How do you grip a patch of protein that is mostly loops, where acids, bases and histidines sit among oily side chains? That is the problem posed by this site on an acyltransferase from Sphingobacteriaceae. Our binder is a nanobody, and each step tries substitutions on the current lead, the best design so far. Every structure, gain, loss and tie here is computed, not measured.

The target: MANWLVKKIKNQFLKLQRKADAVKLKKFKATLKHCGEGTSIQLPVKFEGPEYISLGKNVSVNAFIHMWGHGGITIGDDCLIASHVSITSVTHDASAKLYRNTVIEKPVIIGNNVWIGSHAVILPGITIGDNAIVGAGAVVTKNVPPNAVVAGVPAKIIRSLN

The starting nanobody: QVQLVESGGGLVQAGGSLRLSCTASGRTSGVYLMAWFRQAPGKERDRVSAINFNDSSIWYHDSVKGRFTISRDNAKNTVYLQMNSLKPEDTAVYYCAARALLDGNPYKIKEYWGQGTQVTVSS

Structure prediction before any mutation:
């Protein structure tokens, strides 16, 4: 009797939790400029300016990703974005008296079928071409051509997938 | 906490010109960017032009490059959109937008919108 009652209470709690999680995710996706069909997002993530972030179809967004979208972030179809990736479309004026009083916007454009490894950093104004791979922990400071594999800090092309 | 007032819309013949203005008031010290957007009937709202106050960079949508000029009067917290060589496809409601640092925090950015002003370009 007591064990059955505990199981019943646990099951009702899990059902309520799943409903709450689904509502939270649906509301979060609605804040995006675009979120394509089949795209999955594992919360928690932190997107600043989500109304300027577009995700294509079948994108996998893993947990603890941080995006700064105010300068524009566009991610194409079929991308894999691993956990703890940082993508920013905003920076500050390095010649300013006080950096914290400035915001400079530079869009980030990521093509289709791009794989970005865990803990990678994509800097403002970067374009990543279709089918590129960004190695885990890479700091991407220059555009990545299609079909390139980049790695390191700063990221360098280490091979072509062609 | 930032209010935007647009003016200068109206009806104009194709090939004509209009000058839109947008004046920001309220807590404007954190405003770092002002932009013009437009929305035609049945279309999504598109950005037309923007000016960043921190690096003086200016952006234009390809459809208006060479015809439209954005400018700023810093003393009056006002931006202008000079629209020359107007075409019927420029017909839209034009909105002013501003982006500001909320409470001086570079990690809290807020966007403010005006009410919009109608621009109609007849053939």
């Amino acid at each position: 009797m007591a064990n059955w009652l505990v199981k019943k209470i646990k099951n009702q709690f899990l059902k309520l939790q799943r409903k709450a999680d689904a509502v939270k995710l649906k509301k979060f996706k609605a804040t995006l400029k675009h979120c394509g069909e089949g795209t999955s997002i594992q919360l928690p993530v932190k997107f600043e300016g989500p109304e300027y972030i577009s995700l294509g179809k079948n994108v996998s967004v893993n947990a603890f990703i941080h995006m700064w979208g105010h300068g524009g972030i566009t991610i194409g179809d079929d991308c894999l974005i691993a956990s703890h990736v940082s993508i920013t479309s905003v920076t500050h004026d390095a010649s300013a008296k006080l950096y914290r009083n400035t915001v400079i916007e530079k869009p980030v454009i990521i093509g289709n079928n791009v794989w970005i490894g865990s803990h990678a950093v994509i800097l403002p104004g970067i374009t990543i071409g279709d089918n590129a791979i960004v190695g885990a922990g890479a700091v991407v400071t220059k555009n990545v051509p299609p079909n390139a594999v980049v790695a390191g800090v700063p990221a360098k092309i280490i091979r072509s997938l062609n | 906490q930032v209010q935007l007032v647009e003016s200068g819309g109206g009806l104009v013949q194709a090939g004509g010109s209009l000058r839109l203005s947008c004046t920001a008031s309220g807590r404007t010290s954190g405003v770092y960017l002002m932009a013009w957007f437009r929305q035609a009937p049945g279309k999504e709202r598109d950005r037309v032009s923007a000016i960043n106050f921190n690096d003086s960079s200016i952006w234009y949508h390809d459809s208006v490059k060479g015809r439209f000029t954005i400018s700023r009067d810093n003393a009056k917290n006002t931006v202008y959109l000079q629209m020359n060589s107007l075409k019927p496809e420029d017909t839209a409601v034009y909105y002013c937008a501003a982006r500001a640092l909320l409470d001086g925090n570079p990690y809290k950015i807020k966007e403010y919108w005006g009410q919009g002003t109608q621009v109609t370009v007849s053939s």

Numbering runs sequentially along each chain, without an antibody scheme.

## Y32D/E111Q

In the nanobody's CDR1, Y32 rests on target V103 and E105, hydrogen bonding to the latter. In CDR3, E111 hydrogen bonds to target Y52 but sits near the like-charged E51. What is Y32D/E111Q likely to do to binding?

Likely diminish it greatly. No reliable pose emerges. An aspartate might be repelled by target E105, but either substitution could be responsible.

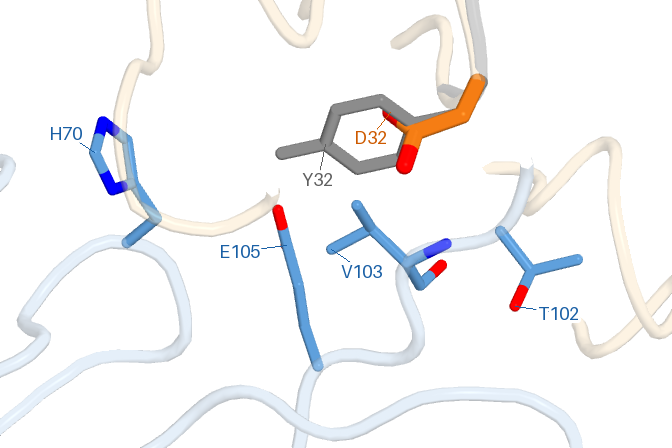
Y32D overlaid on the earlier pose near target H70, T102, V103 and E105, with the old side chain gray, the new one orange and target residues blue. Throughout, dashed lines are the polar contacts of just the one model drawn; the text counts only contacts that most of the models share.

## Y32F/Y107L

Y32F removes the hydroxyl that bonds to target E105, while Y107L replaces a CDR3 ring lying against target W68. What consequence does the pair have?

Predicted binding weakens, and the pose is uncertain. The missing hydroxyl, the missing ring or both could matter.

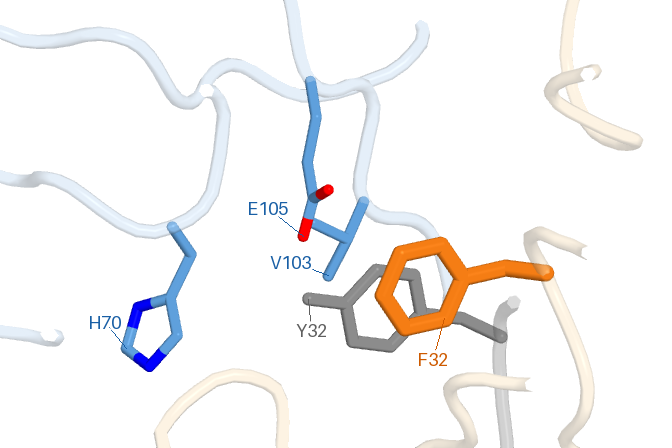
Y32F with target H70, V103 and E105.

## E111Y

E111Y removes the charge near target E51, replacing the glutamate that bonds to target Y52. True or false: this would cost some predicted binding.

True. Without a trustworthy pose the reason is unclear, though the glutamate's hydrogen bond may outweigh the repulsion.

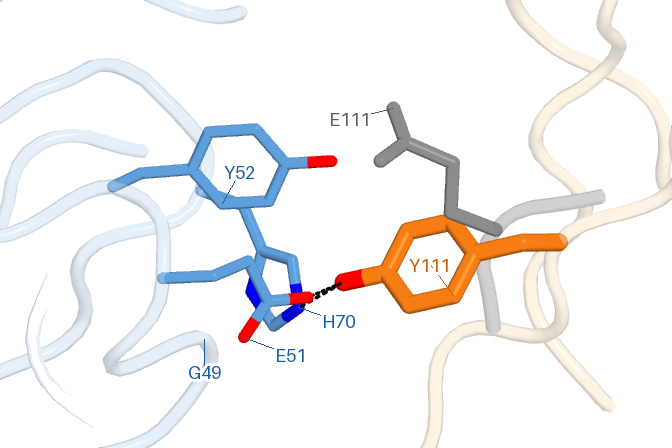
E111Y with target G49, E51, Y52 and H70.

## L33N

CDR1's L33 only grazes target E105. Is L33N worth synthesizing for tighter binding?

Probably not; predicted binding is about the same. Asparagine also just brushes E105, so the starting design stays the lead.

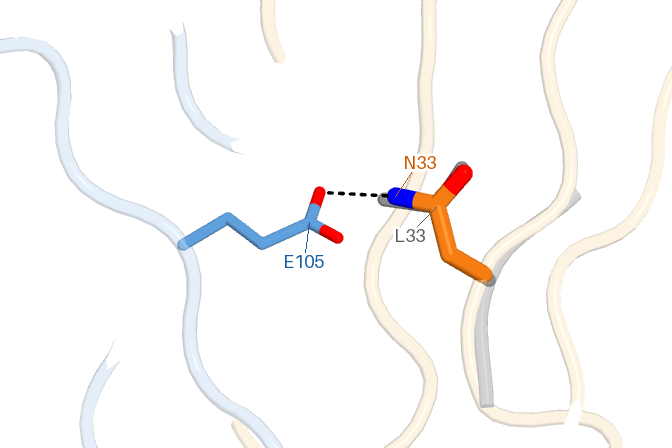
L33N with target E105.

## D55I

CDR2's D55 leans on target I104, and D55I offers that oily residue an oily partner. What's the verdict?

Strongly unfavourable, with much weaker predicted binding and no dependable pose. Aspartate may help shape its own loop, although the contacts cannot establish that.

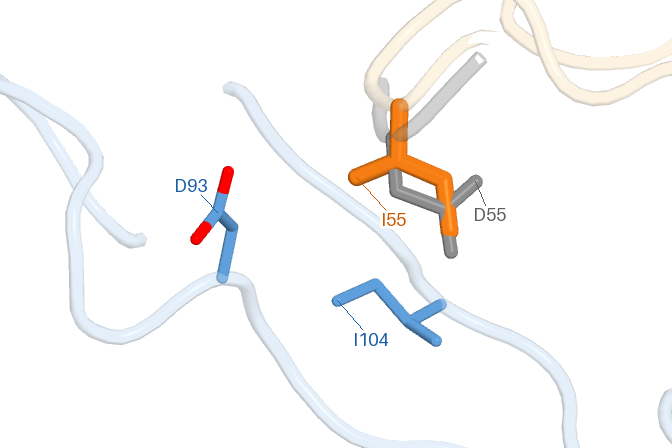
D55I with target D93 and I104.

## P106N

CDR3's P106 sits against R100 in a target helix. What is P106N likely to do to binding?

Likely almost nothing, so the lead stands. The asparagine finds no lasting contact, but binder N105 now bonds to R100, binder Y107 reaches target H92, and binder E111 escapes target E51. These shifts may offset the lost packing.

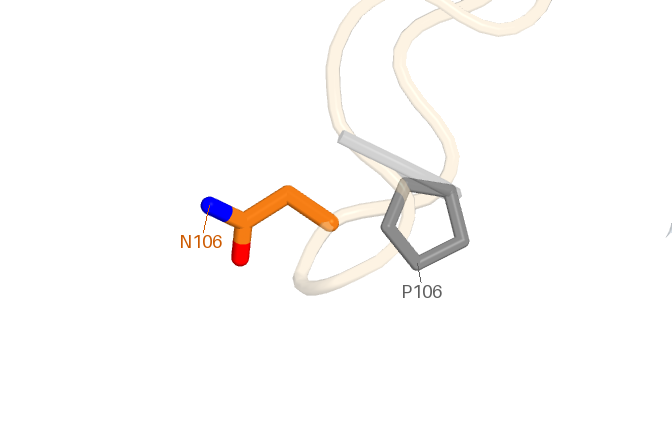
P106N, with the old binder overlaid on the new pose and no target residue near enough to draw.

## Y32W

Y32W puts a larger ring where tyrosine meets target V103 and E105. What follows for binding?

It is predicted to become much weaker, with no convincing pose. Like aspartate and phenylalanine, tryptophan cannot reproduce tyrosine's pairing of ring and hydroxyl, which may be what this spot needs.

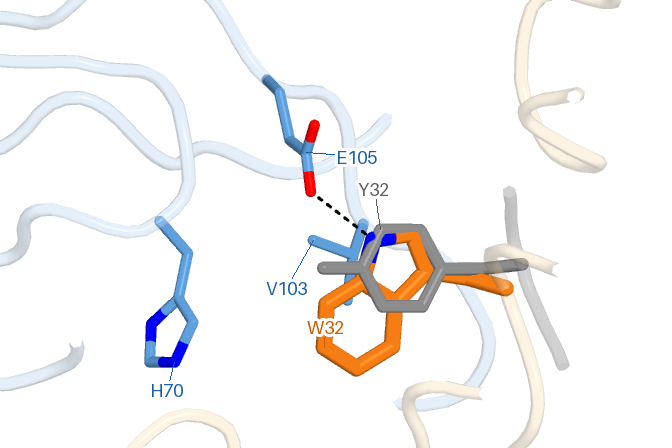
Y32W with target H70, V103 and E105.

## L101M/G104N

In CDR3, L101 nestles against target N101 and V103, while G104 skims target R100. True or false: L101M/G104N would cost predicted binding.

False; it gains, and becomes the current lead. Methionine keeps leucine's partners, binder N104 bonds to R100 through its backbone, and binder P106 picks up target H92. The loop may be better seated, though neither substitution can claim the credit alone.

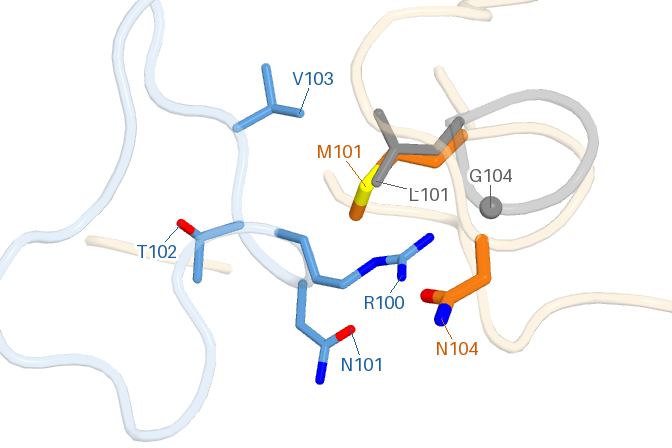
L101M/G104N with target R100, N101, T102 and V103.

## N54S

CDR2's N54 touches target T102 and hydrogen bonds to the backbone of target V103. Is N54S worth making?

Likely yes: predicted binding improves, and S54 joins the lead. Serine makes the same contacts, so they don't explain the gain. Perhaps a shorter polar group fits more comfortably.

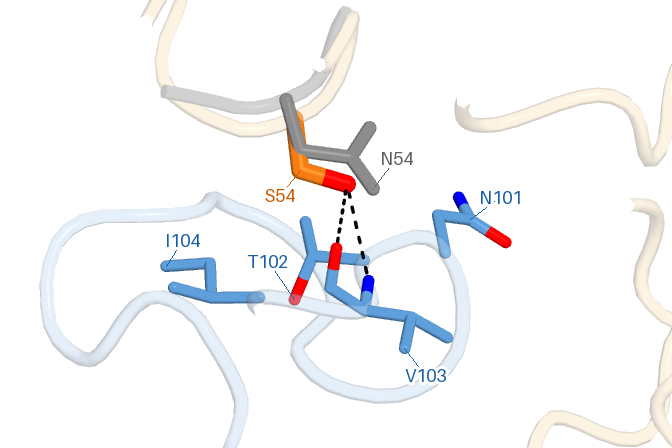
N54S with target N101, T102, V103 and I104.

## N52S

Nearby in CDR2, N52 also hydrogen bonds to the backbone of target V103. What's the verdict on N52S?

Unfavourable, with weaker predicted binding. Serine loses the bond and hardly meets V103, probably because it is too short.

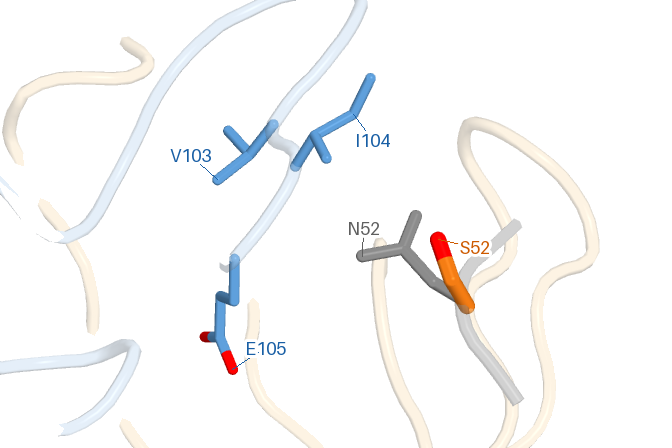
N52S with target V103, I104 and E105.

## I109Y

CDR3's I109 lies against target H70. What is I109Y likely to do to binding?

Likely enhance it, and Y109 is carried forward. Tyrosine still lies on H70, but contacts shift elsewhere. Binder L33 settles on target E105, while framework E44 and R45 hydrogen bond to target H34 and K33, R45 through its backbone. Binder N52 and S54 lose their bonds to target V103, and binder M101 slips off it. The larger ring may tilt the nanobody, bringing its framework into play.

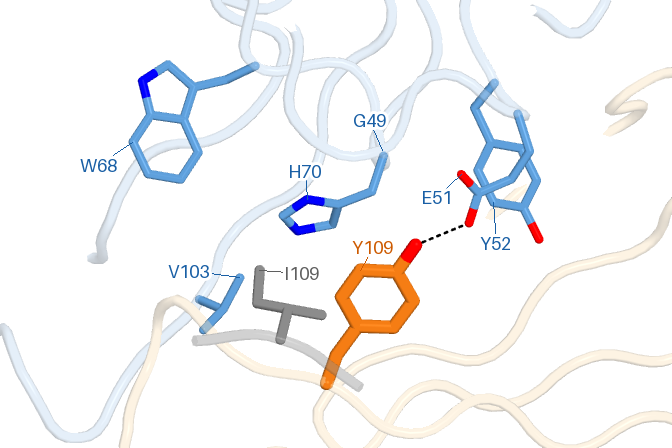
I109Y with target G49, E51, Y52, W68, H70 and V103.

## D55G

D55G removes the side chain that still leans on target I104. What does that mean for binding?

It is predicted to weaken sharply. Glycine holds no stable contact, and although binder S57 reaches I104, two other CDR2 residues let go. N52 loses its newer contacts with I104 and the backbone of target E105, and S54 its bond to target D93. Together with D55I, this suggests aspartate organizes the loop.

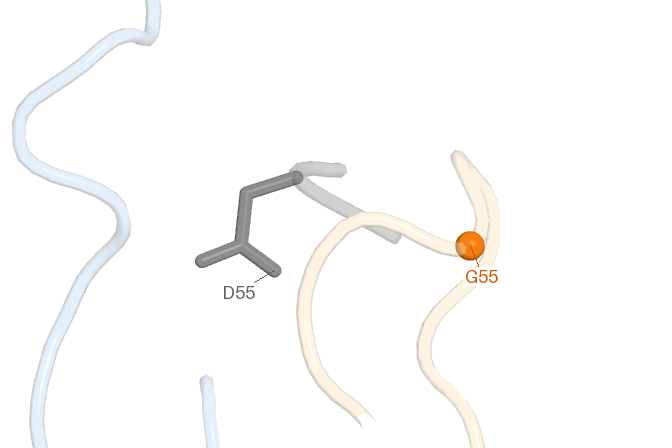
D55G, with the old binder overlaid on the new pose and no target residue near enough to draw.

## L33R/I58T

Binder L33 now rests on target E105, while CDR2's I58 has no consistent target partner. True or false: L33R/I58T would cost predicted binding.

True. Arginine forms a salt bridge with E105, and threonine stays out of contact. Binder R99 and Y109 gain contacts with target H70, while binder E111 moves off target E51 and stops packing on target Y52. Binder R47 and R99 already pair with E105 in the lead, so a third arginine may be redundant, but I58T could equally be responsible.

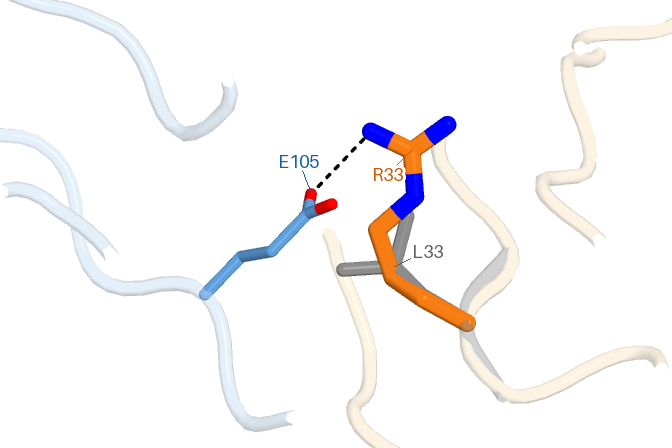
L33R with target E105.

## S54H/R99V

Binder S54 bonds to target D93 and touches T102. CDR3's R99 forms a salt bridge with target E105 and bonds to target Y52 and the H70 backbone. Is S54H/R99V worth synthesizing?

No, it probably binds far worse, and no credible pose appears. Valine cannot replace arginine's polar links, and histidine may crowd serine's spot; their effects cannot be separated.

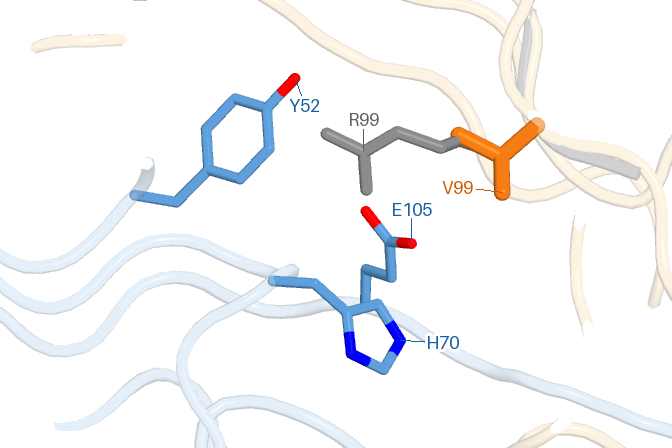
R99V overlaid on the earlier pose near target Y52, H70 and E105.

## S57G/Y107K

CDR2's S57 brushes target I104 and K106. Binder Y107 lies against target W68 and H92, hydrogen bonding to the histidine. What's the verdict on S57G/Y107K?

Unfavourable: predicted binding falls. Glycine drops out of contact and lysine keeps only W68, although binder N104 gains a bond to target N101. Losing H92 is a plausible cause, as is a looser CDR2.

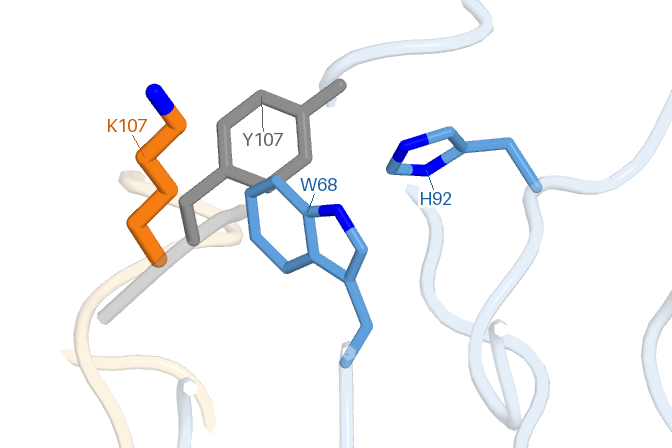
Y107K with target W68 and H92.

## E111Y on the current lead

Binder E111 now both packs against and bonds to target Y52, still close to target E51. What is E111Y likely to do in this setting?

Likely diminish binding greatly. Tyrosine keeps the packing but loses the hydrogen bond. Binder N52 and S54 return to target V103, while binder L33, F37 and E44 lose target E105, Y52 and H34, respectively. Glutamate's bond may help hold the nanobody in position.

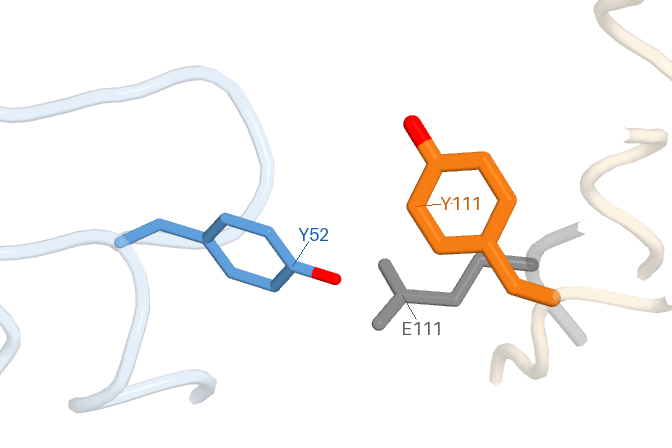
E111Y with target Y52.

## What this target wants

The best design carries N54S/L101M/G104N/I109Y and is predicted to bind far better than the start, with a confidently modelled interface.

Its sequence: QVQLVESGGGLVQAGGSLRLSCTASGRTSGVYLMAWFRQAPGKERDRVSAINFSDSSIWYHDSVKGRFTISRDNAKNTVYLQMNSLKPEDTAVYYCAARAMLDNNPYKYKEYWGQGTQVTVSS

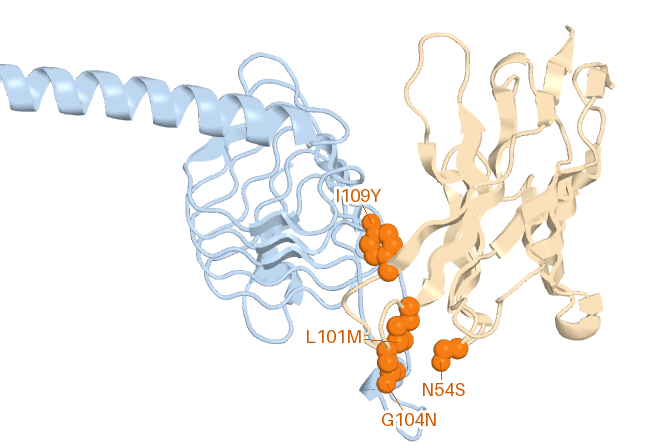
The final complex, with the target pale blue, the binder pale orange and side chains that differ from the start as orange spheres.

The predictions favor surrounding target E105 with the binder's Y32, R47 and R99, and keeping a glutamate at 111 to bond with target Y52. In CDR2, they favor asparagine at 52 for its reach, a small serine at 54 beside target D93 and T102, and aspartate at 55 against target I104.

In CDR3, they favor tyrosine at 109 on target H70, and the M101/N104 pair along target R100 to T102. Y107 spans target W68 and H92, though like R99 it is never changed alone. Framework residues 44 to 46 extend the interface to target K33 and H34. Binder positions 33 and 106 tolerate asparagine in the starting design.

The predictions argue against enlarging Y32, shortening N52, replacing D55 with isoleucine or glycine, and trading E111 for tyrosine. Removing a like-charge contact or adding a salt bridge is no guarantee of better predicted binding here.